Scientist: The target is large ribosomal subunit protein uL13 from Pyrococcus furiosus: MRIINAEGLILGRLASKVAKMLLEGEEVVIVNAEKAVITGNRDVIFKKYKQRTELRTLTNPRRGPFYPKRSDEIVRRTIRGMLPWKTDRGRKAFKRLKVYVGIPKEFQGKELETIIEAHVSRLSRPKYVTVGEVAKFLGGKF

The starting binder is: ELTADELLNDAALEMTFAVDIYSDEKLEEAYKIFEKFFDTEDDKEIKRLSKEILAIFAELEANQ

Here is the predicted structure of the unmutated complex.
Amino acid sequence: MRIINAEGLILGRLASKVAKMLLEGEEVVIVNAEKAVITGNRDVIFKKYKQRTELRTLTNPRRGPFYPKRSDEIVRRTIRGMLPWKTDRGRKAFKRLKVYVGIPKEFQGKELETIIEAHVSRLSRPKYVTVGEVAKFLGGKF
Amino acid sequence: ELTADELLNDAALEMTFAVDIYSDEKLEEAYKIFEKFFDTEDDKEIKRLSKEILAIFAELEANQ
Repeated sequence: MRIINAEGLILGRLASKVAKMLLEGEEVVIVNAEKAVITGNRDVIFKKYKQRTELRTLTNPRRGPFYPKRSDEIVRRTIRGMLPWKTDRGRKAFKRLKVYVGIPKEFQGKELETIIEAHVSRLSRPKYVTVGEVAKFLGGKF
Repeated sequence: ELTADELLNDAALEMTFAVDIYSDEKLEEAYKIFEKFFDTEDDKEIKRLSKEILAIFAELEANQ
């Protein structure tokens, strides 16, 4: 079981590395999901996420919103999209994933991993938002 | 103009929605491209692969 601290990790790269770990058979726990980052212009990122959420609502309004507004679900769904999750192999891989906001008590005091190649500190350009900021923009807490 | 990280995140976001819209047959090529991200850290390759995924989705949307 690998426990990954998402703080400062770029979402797309984090998701690709975790998807690989899951397909290799590893159990992965992600903590601090709200502190993962998305690089780019804040307004562009917010608009893109909101536009996609609204498109799904218009396409099938009777089923309600399908895109998550919570930080942990945003991270989880991003990883799911990189797995062939409709297959048996992908479904089993996805079941090995747990994602949390903050650090649950059961993982406090345990050794947390980072993924250096995914960390925002490797960038010279400081344009990013956190997943938590995206979730708030989408109305996750209101 | 867009960075490798921005393009990768855009491709990942589109895939998140596409899995509920399109059949596995239409998404097979996209899944194979995502597997290529697992082993690369090269920004040039990530940009290329991300653009391939986004082009797949642009074509699927155009055929709606």

All structures and binding effects here are computed estimates, untested by experiment.

Does D10L+F38R leave binding intact?

Colleague: Yes, predicted binding is essentially untouched, so the start remains the running best. Binder Leu10 gives up the aspartate's contact with target Lys48. Binder Arg38 loses the phenylalanine's contacts with target Ser16 and Ala19, but stays against Lys20 and Leu23 and hydrogen-bonds to the Met82 backbone.

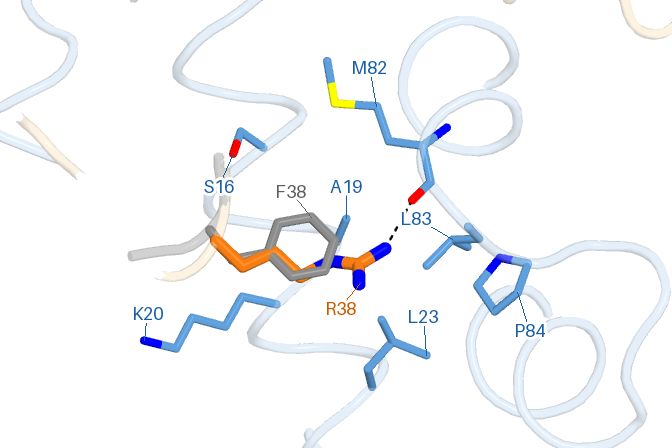
F38R, with the old side chain gray, the new one orange, and target residues including Lys20, Leu23 and Met82 blue. The close-ups each come from a single predicted structure, whose polar contacts are dashed; the text follows the consensus of the predictions, so the two can differ.

Scientist: If you tried D5W+T16Y+T40Q, what outcome would you anticipate?

Colleague: A decline in predicted binding. Binder Trp5 still lies against target Ile10 and Arg13, but cannot form the aspartate's salt bridge to Arg13. That loss may outweigh the new hydrogen bonds from binder Tyr16 to target Arg77 and binder Gln40 to target Arg13.

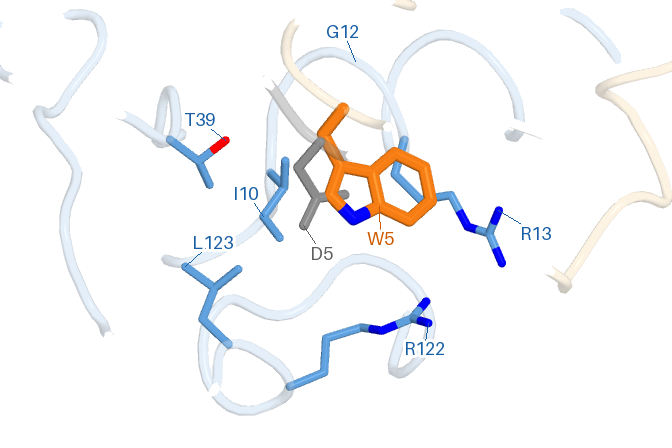
D5W beside target Ile10, Arg13 and Arg122.

Scientist: Which direction does affinity move with D10N+D20N+A62K?

Colleague: Nowhere; the predicted affinity stays put. Binder Asn10 only grazes target Lys48, and binder Asn20 trades a salt bridge with target Arg80 for contact with Pro65. Binder position 62 makes no lasting contact either way. Neither acid seems indispensable here.

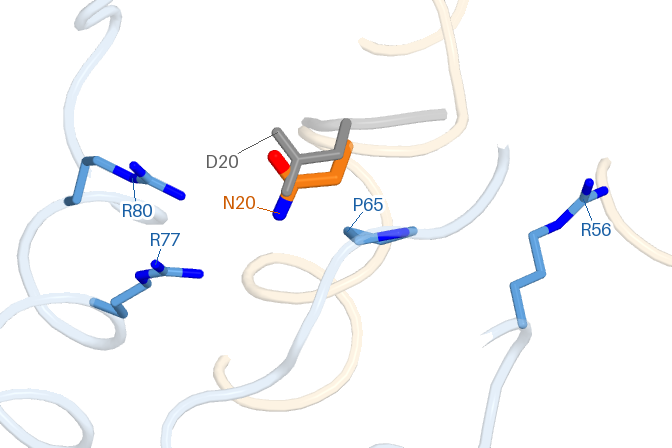
D20N with target Pro65, Arg77 and Arg80.

Scientist: Does F17Y+F38R+E41D leave binding intact?

Colleague: Yes, and it improves predicted binding, making this mutant the running best. Binder Tyr17 keeps target Arg52 and exchanges Tyr67 for Leu55, while binder Arg38 again bonds to the target's Met82 backbone. In the binder's loop, the shorter Asp41 keeps the salt bridge to target Lys17 and replaces the one to Arg13 with a backbone hydrogen bond. F38R also appears in a neutral mutant, so its partners may matter more, though neither is isolated.

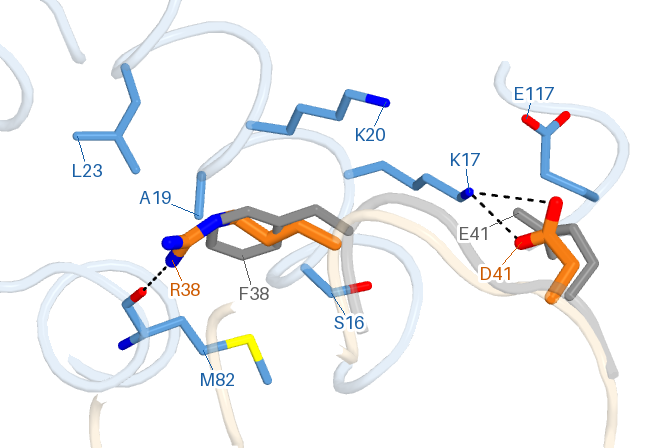
F38R and E41D with target Lys17, Lys20, Met82 and Glu117.

Scientist: What would you anticipate from adding A12V+Y17I?

Colleague: Essentially no change in predicted binding, so neither is kept. Binder Val12 rests against target Thr78, which alanine hardly reaches. Binder Ile17 meets target Arg52 and Leu55 as tyrosine does, suggesting that this patch needs no aromatic ring.

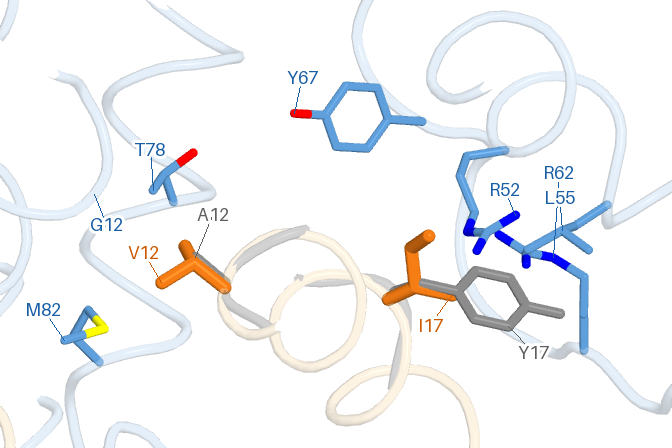
Y17I and A12V with target Arg52, Leu55 and Thr78.

Scientist: Which way does affinity move with Y17K+V19F+I21W?

Colleague: It stays level in the models, and the running best stands. Binder Lys17 still lies along target Arg52 and Leu55. Binder Phe19 exchanges a backbone hydrogen bond to target Lys86 for contact with Arg80, Gly81 and Trp85, and binder Trp21 exchanges one to target Arg63 for Leu55 and Pro65. The added bulk brings no net gain.

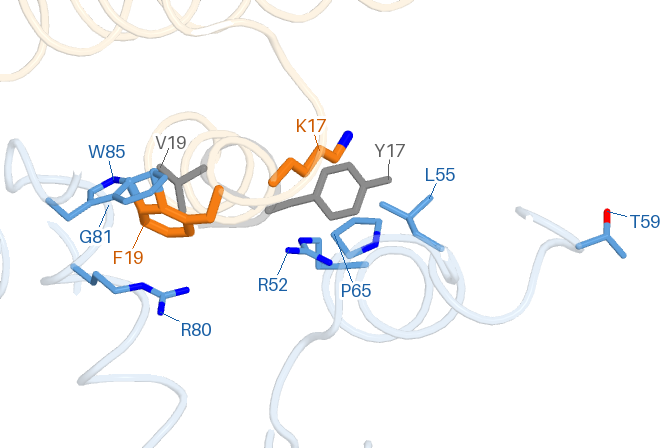
Y17K and V19F with target Arg52, Leu55, Arg80 and Trp85.

Scientist: Does binding survive S23P+R38Y+T40A?

Colleague: Yes, it is predicted to be much the same, and nothing carries forward. Binder Tyr38 reproduces arginine's contacts with target Ala19, Lys20 and Leu23, and its bond to the Met82 backbone. Both side chains offer a long body and a hydrogen-bond donor. Binder positions 23 and 40 have little or no target contact before or after.

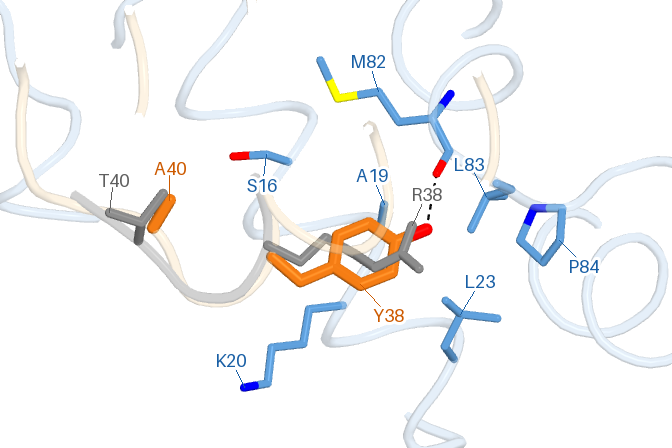
R38Y and T40A with target Ala19, Lys20, Leu23 and Met82.

Scientist: If you tried D10W+I46E, what would you expect?

Colleague: Weaker predicted binding. Binder Trp10 spreads over target Ile45, Lys48 and Tyr49 but sacrifices the salt bridge to Lys48. Binder Glu46 gains one to target Arg13, which isoleucine only brushes. Earlier mutants tolerate losing Asp10, so tryptophan's bulk or the loss of a hydrophobic residue from the binder's third helix may be responsible.

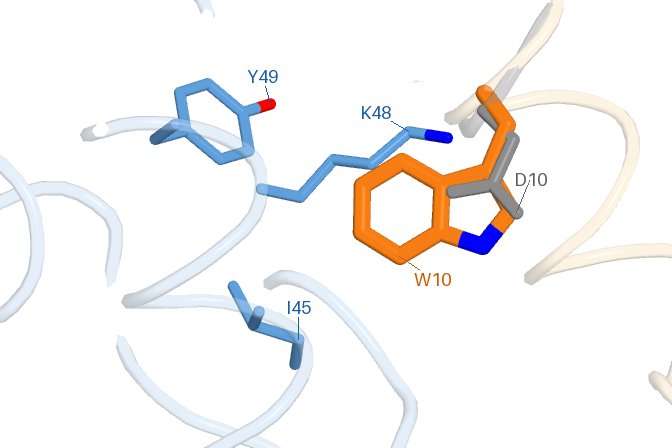
D10W with target Ile45, Lys48 and Tyr49.

Scientist: Where does affinity go with L8Y+Y17W+I46Q?

Colleague: Sharply downward, by prediction. Binder Tyr8 keeps leucine's contacts with target Gly12 and Arg13, reaches Met82, and hydrogen-bonds to Ser16 and the Gly12 backbone. Binder Trp17 swaps target Leu55 for Arg56, and binder Gln46 bonds to target Arg13. Meanwhile, binder Asn9 loses target Ile38 and Tyr49. The first helix may sit less well, but the contacts do not clearly explain so large a drop.

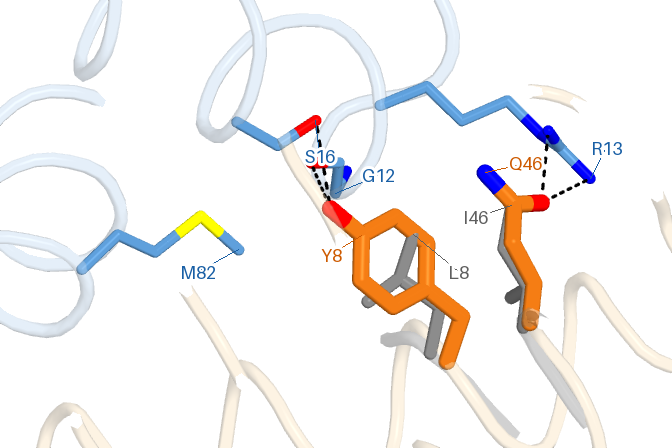
L8Y and I46Q with target Gly12, Arg13, Ser16 and Met82.

Scientist: Does T3Y+N9F+R38V leave binding intact?

Colleague: No, it impairs predicted binding. Binder Phe9 touches target Ile38, Ile45 and Tyr49 but cannot make asparagine's hydrogen bond to Tyr49. Binder Val38 retains only target Lys20, apparently too short for the rest of that patch, and binder Tyr3 makes no stable contact. The losses at 9 and 38 could both contribute.

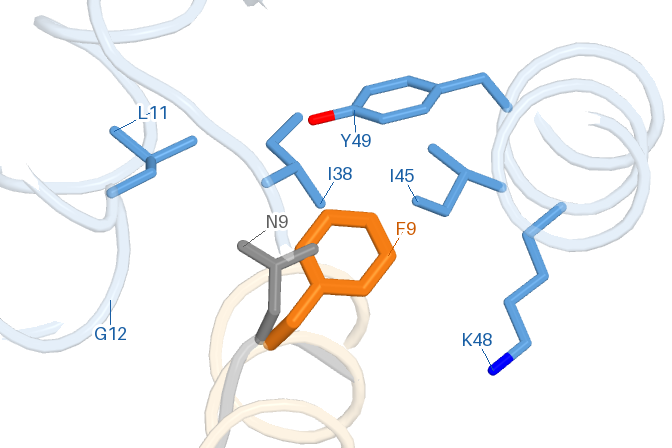
N9F with target Ile38, Ile45 and Tyr49.

Scientist: What outcome would you anticipate for T16E+R38W?

Colleague: Essentially no change in computed binding, so the running best holds. Binder Glu16 keeps threonine's contacts with target Tyr67 and Arg77 and adds salt bridges to Arg77 and Arg80. Binder Trp38 stays on target Lys20 and Leu23 but loses Ala19 and the Met82 bond. Gain and loss may cancel.

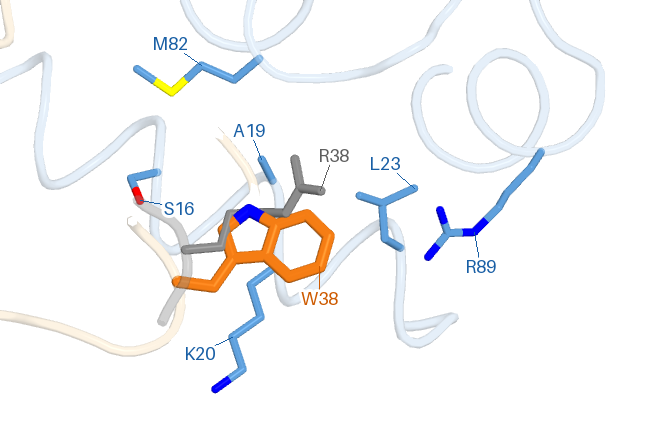
R38W with target Ala19, Lys20, Leu23 and Met82.

Scientist: Which direction does affinity move with N9D+L13M+D24Y?

Colleague: Upward in the predictions, and this becomes the running best. Binder Asp9 trades the hydrogen bond to target Tyr49 for bonds to Thr39 and the Gly12 backbone. The binder's flexible Met13 keeps target Lys48, Tyr49 and Tyr67 while releasing Arg52. Binder Tyr24 loses a salt bridge to target Lys86 but lies against both Lys86 and Thr87. No single mutation can take the credit.

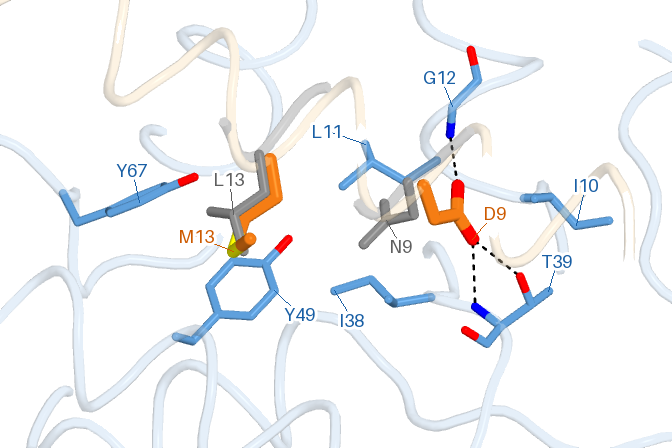
N9D and L13M with target Gly12, Thr39, Tyr49 and Tyr67.

Scientist: Does binding hold with D5H+F37Y+I46Y?

Colleague: No, predicted binding is far worse. Binder His5 keeps the aspartate's neighbours but loses its salt bridges to target Arg13 and Arg122. Binder Tyr37 remains at the fringe, while binder Tyr46 now presses on and hydrogen-bonds to target Arg13. The lost negative charge is a plausible cause, though replacing binder Ile46 again accompanies a decline.

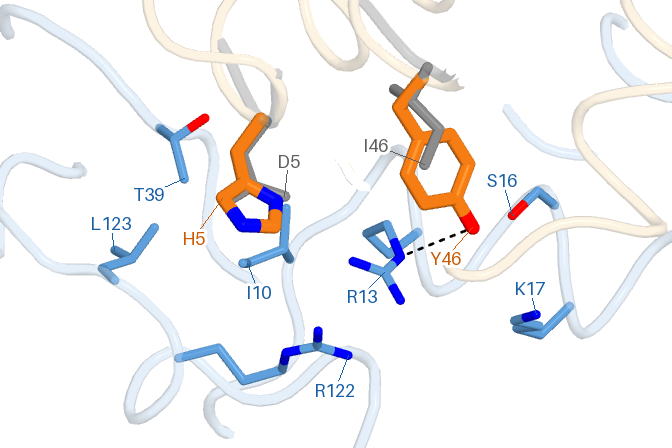
D5H and I46Y with target Ile10, Arg13 and Arg122.

Scientist: If you tried T3S+L8F+D41E, what would you anticipate?

Colleague: About the same predicted binding, so none is adopted. Binder Phe8 adds contact with target Ser16 and Met82, suggesting that a ring can fit there. Binder Glu41 preserves the bonds to target Arg13 and Lys17 and remains near the like charge of target Glu117. Binder Ser3 has no lasting contact.

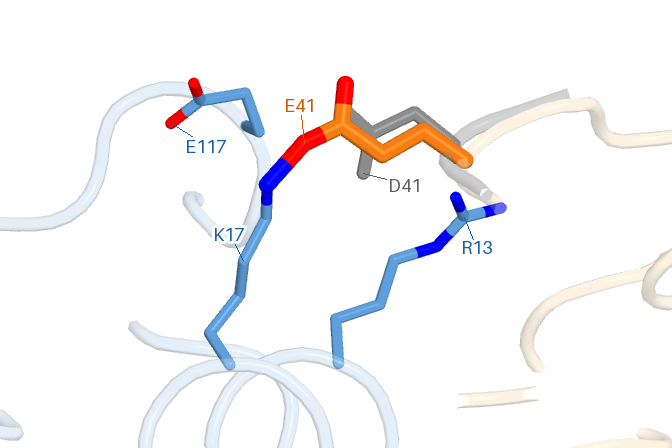
D41E with target Arg13, Lys17 and Glu117.

Scientist: Which way does affinity move with E1Q+D5E?

Colleague: Nowhere in the models, leaving the running best unchanged. Binder Gln1 keeps a backbone hydrogen bond to target Arg125. Binder Glu5 loses the salt bridge to target Arg122 but, unlike tryptophan or histidine, retains the one to Arg13. That suggests charge matters more than length here.

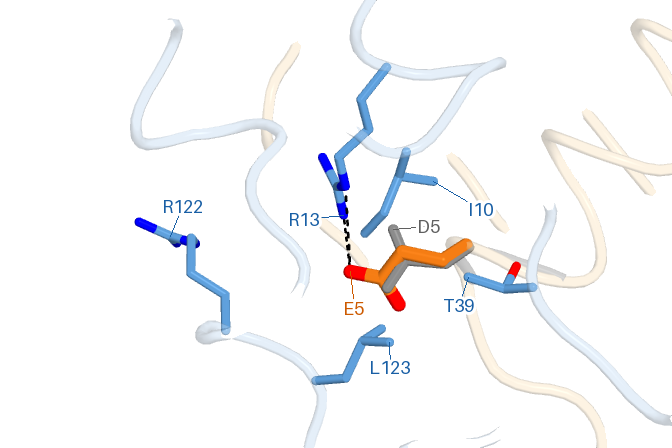
D5E with target Ile10, Arg13, Thr39 and Arg122.

Scientist: Does D20M+Y24S leave binding intact?

Colleague: No, it weakens predicted binding. Binder Met20 gives up salt bridges to target Arg77 and Arg80 for contact with Pro65, Phe66 and Tyr67 and a backbone bond to Arg63. Binder Ser24 keeps target Lys86 but loses Thr87. Since an earlier mutant tolerates D20N, the smaller side chain at 24 may share the blame.

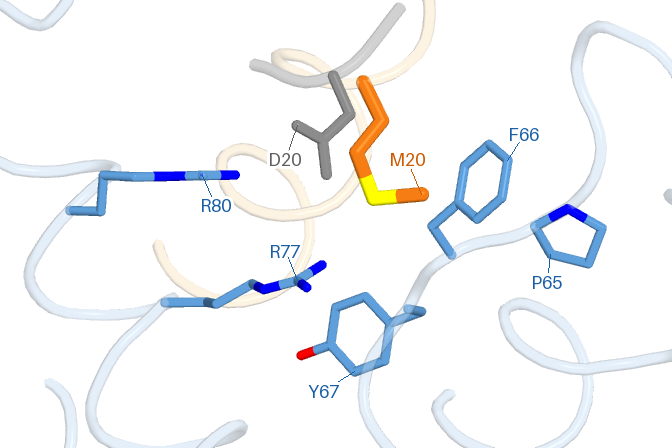
D20M with target Pro65, Phe66, Tyr67, Arg77 and Arg80.

Scientist: What would you anticipate from D9N+I53A?

Colleague: An improvement in predicted binding, giving a new running best. Binder Asn9 recovers the hydrogen bond to target Tyr49 in place of those to Gly12 and Thr39, and binder Phe37 now meets target Met82. Binder position 53 has no stable target contact either way, so any effect of I53A is presumably indirect. The reversal hints that the earlier gain involving N9D comes from L13M or D24Y.

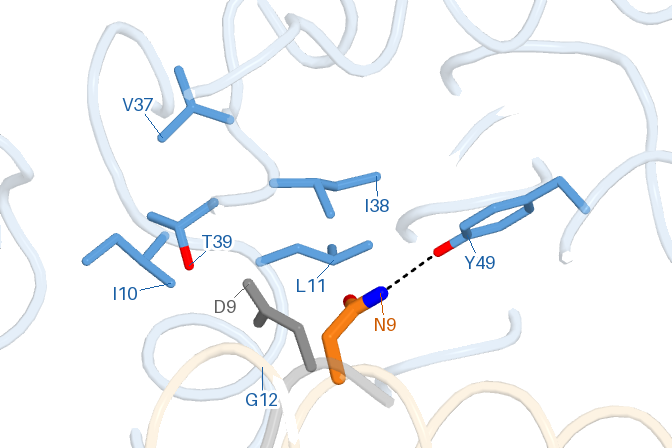
D9N with target Gly12, Ile38, Thr39 and Tyr49.

Scientist: Which design is best overall?

Colleague: That one, which differs from the start by L13M+F17Y+D24Y+F38R+E41D+I53A. It is predicted to bind far better than the start, with a confidently modelled interface.

Its sequence is: ELTADELLNDAAMEMTYAVDIYSYEKLEEAYKIFEKFRDTDDDKEIKRLSKEALAIFAELEANQ

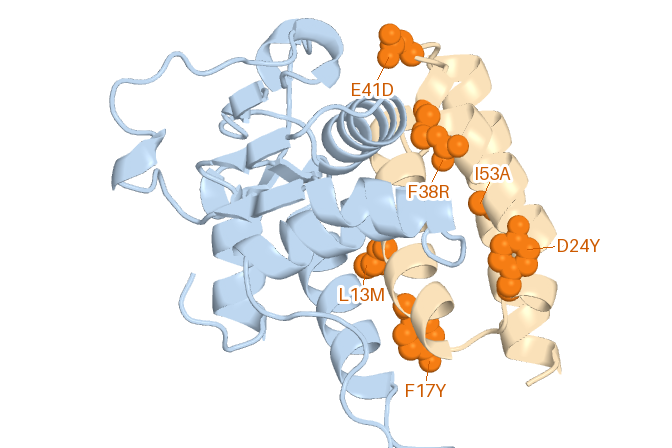
The final complex, with the target pale blue, the binder pale orange and side chains that differ from the start as orange spheres.

Scientist: What does this target want from a binder?

Colleague: The predictions favor acids facing its many basic residues. The best-supported case is Asp or Glu at binder position 5, beside target Arg13. Either acid also serves at binder position 41, beside target Lys17, and binder Asp20 pairs with target Arg77 and Arg80, although asparagine is tolerated.

The binder's first helix carries much of the interface. The favored design has Asn9 hydrogen-bonding to target Tyr49, a hydrophobic Met13 against target Lys48, Tyr49 and Tyr67, and Tyr17 across target Arg52 and Leu55, where isoleucine or lysine also fits. Its second helix places Tyr24 against target Lys86, and Phe34 and Phe37 against target Met82. Binder position 38 seems to need a long or aromatic side chain spanning target Lys20 and Leu23.

The predictions disfavor mutants that remove the acid at binder position 5, replace Ile46, shrink 24 or 38, or introduce Tyr8, Phe9, Trp10, Tyr16, Trp17 or Met20. Each comes with other mutations, so these cautions are inferences. Extra bulk and new contacts alone do not reliably improve predicted binding.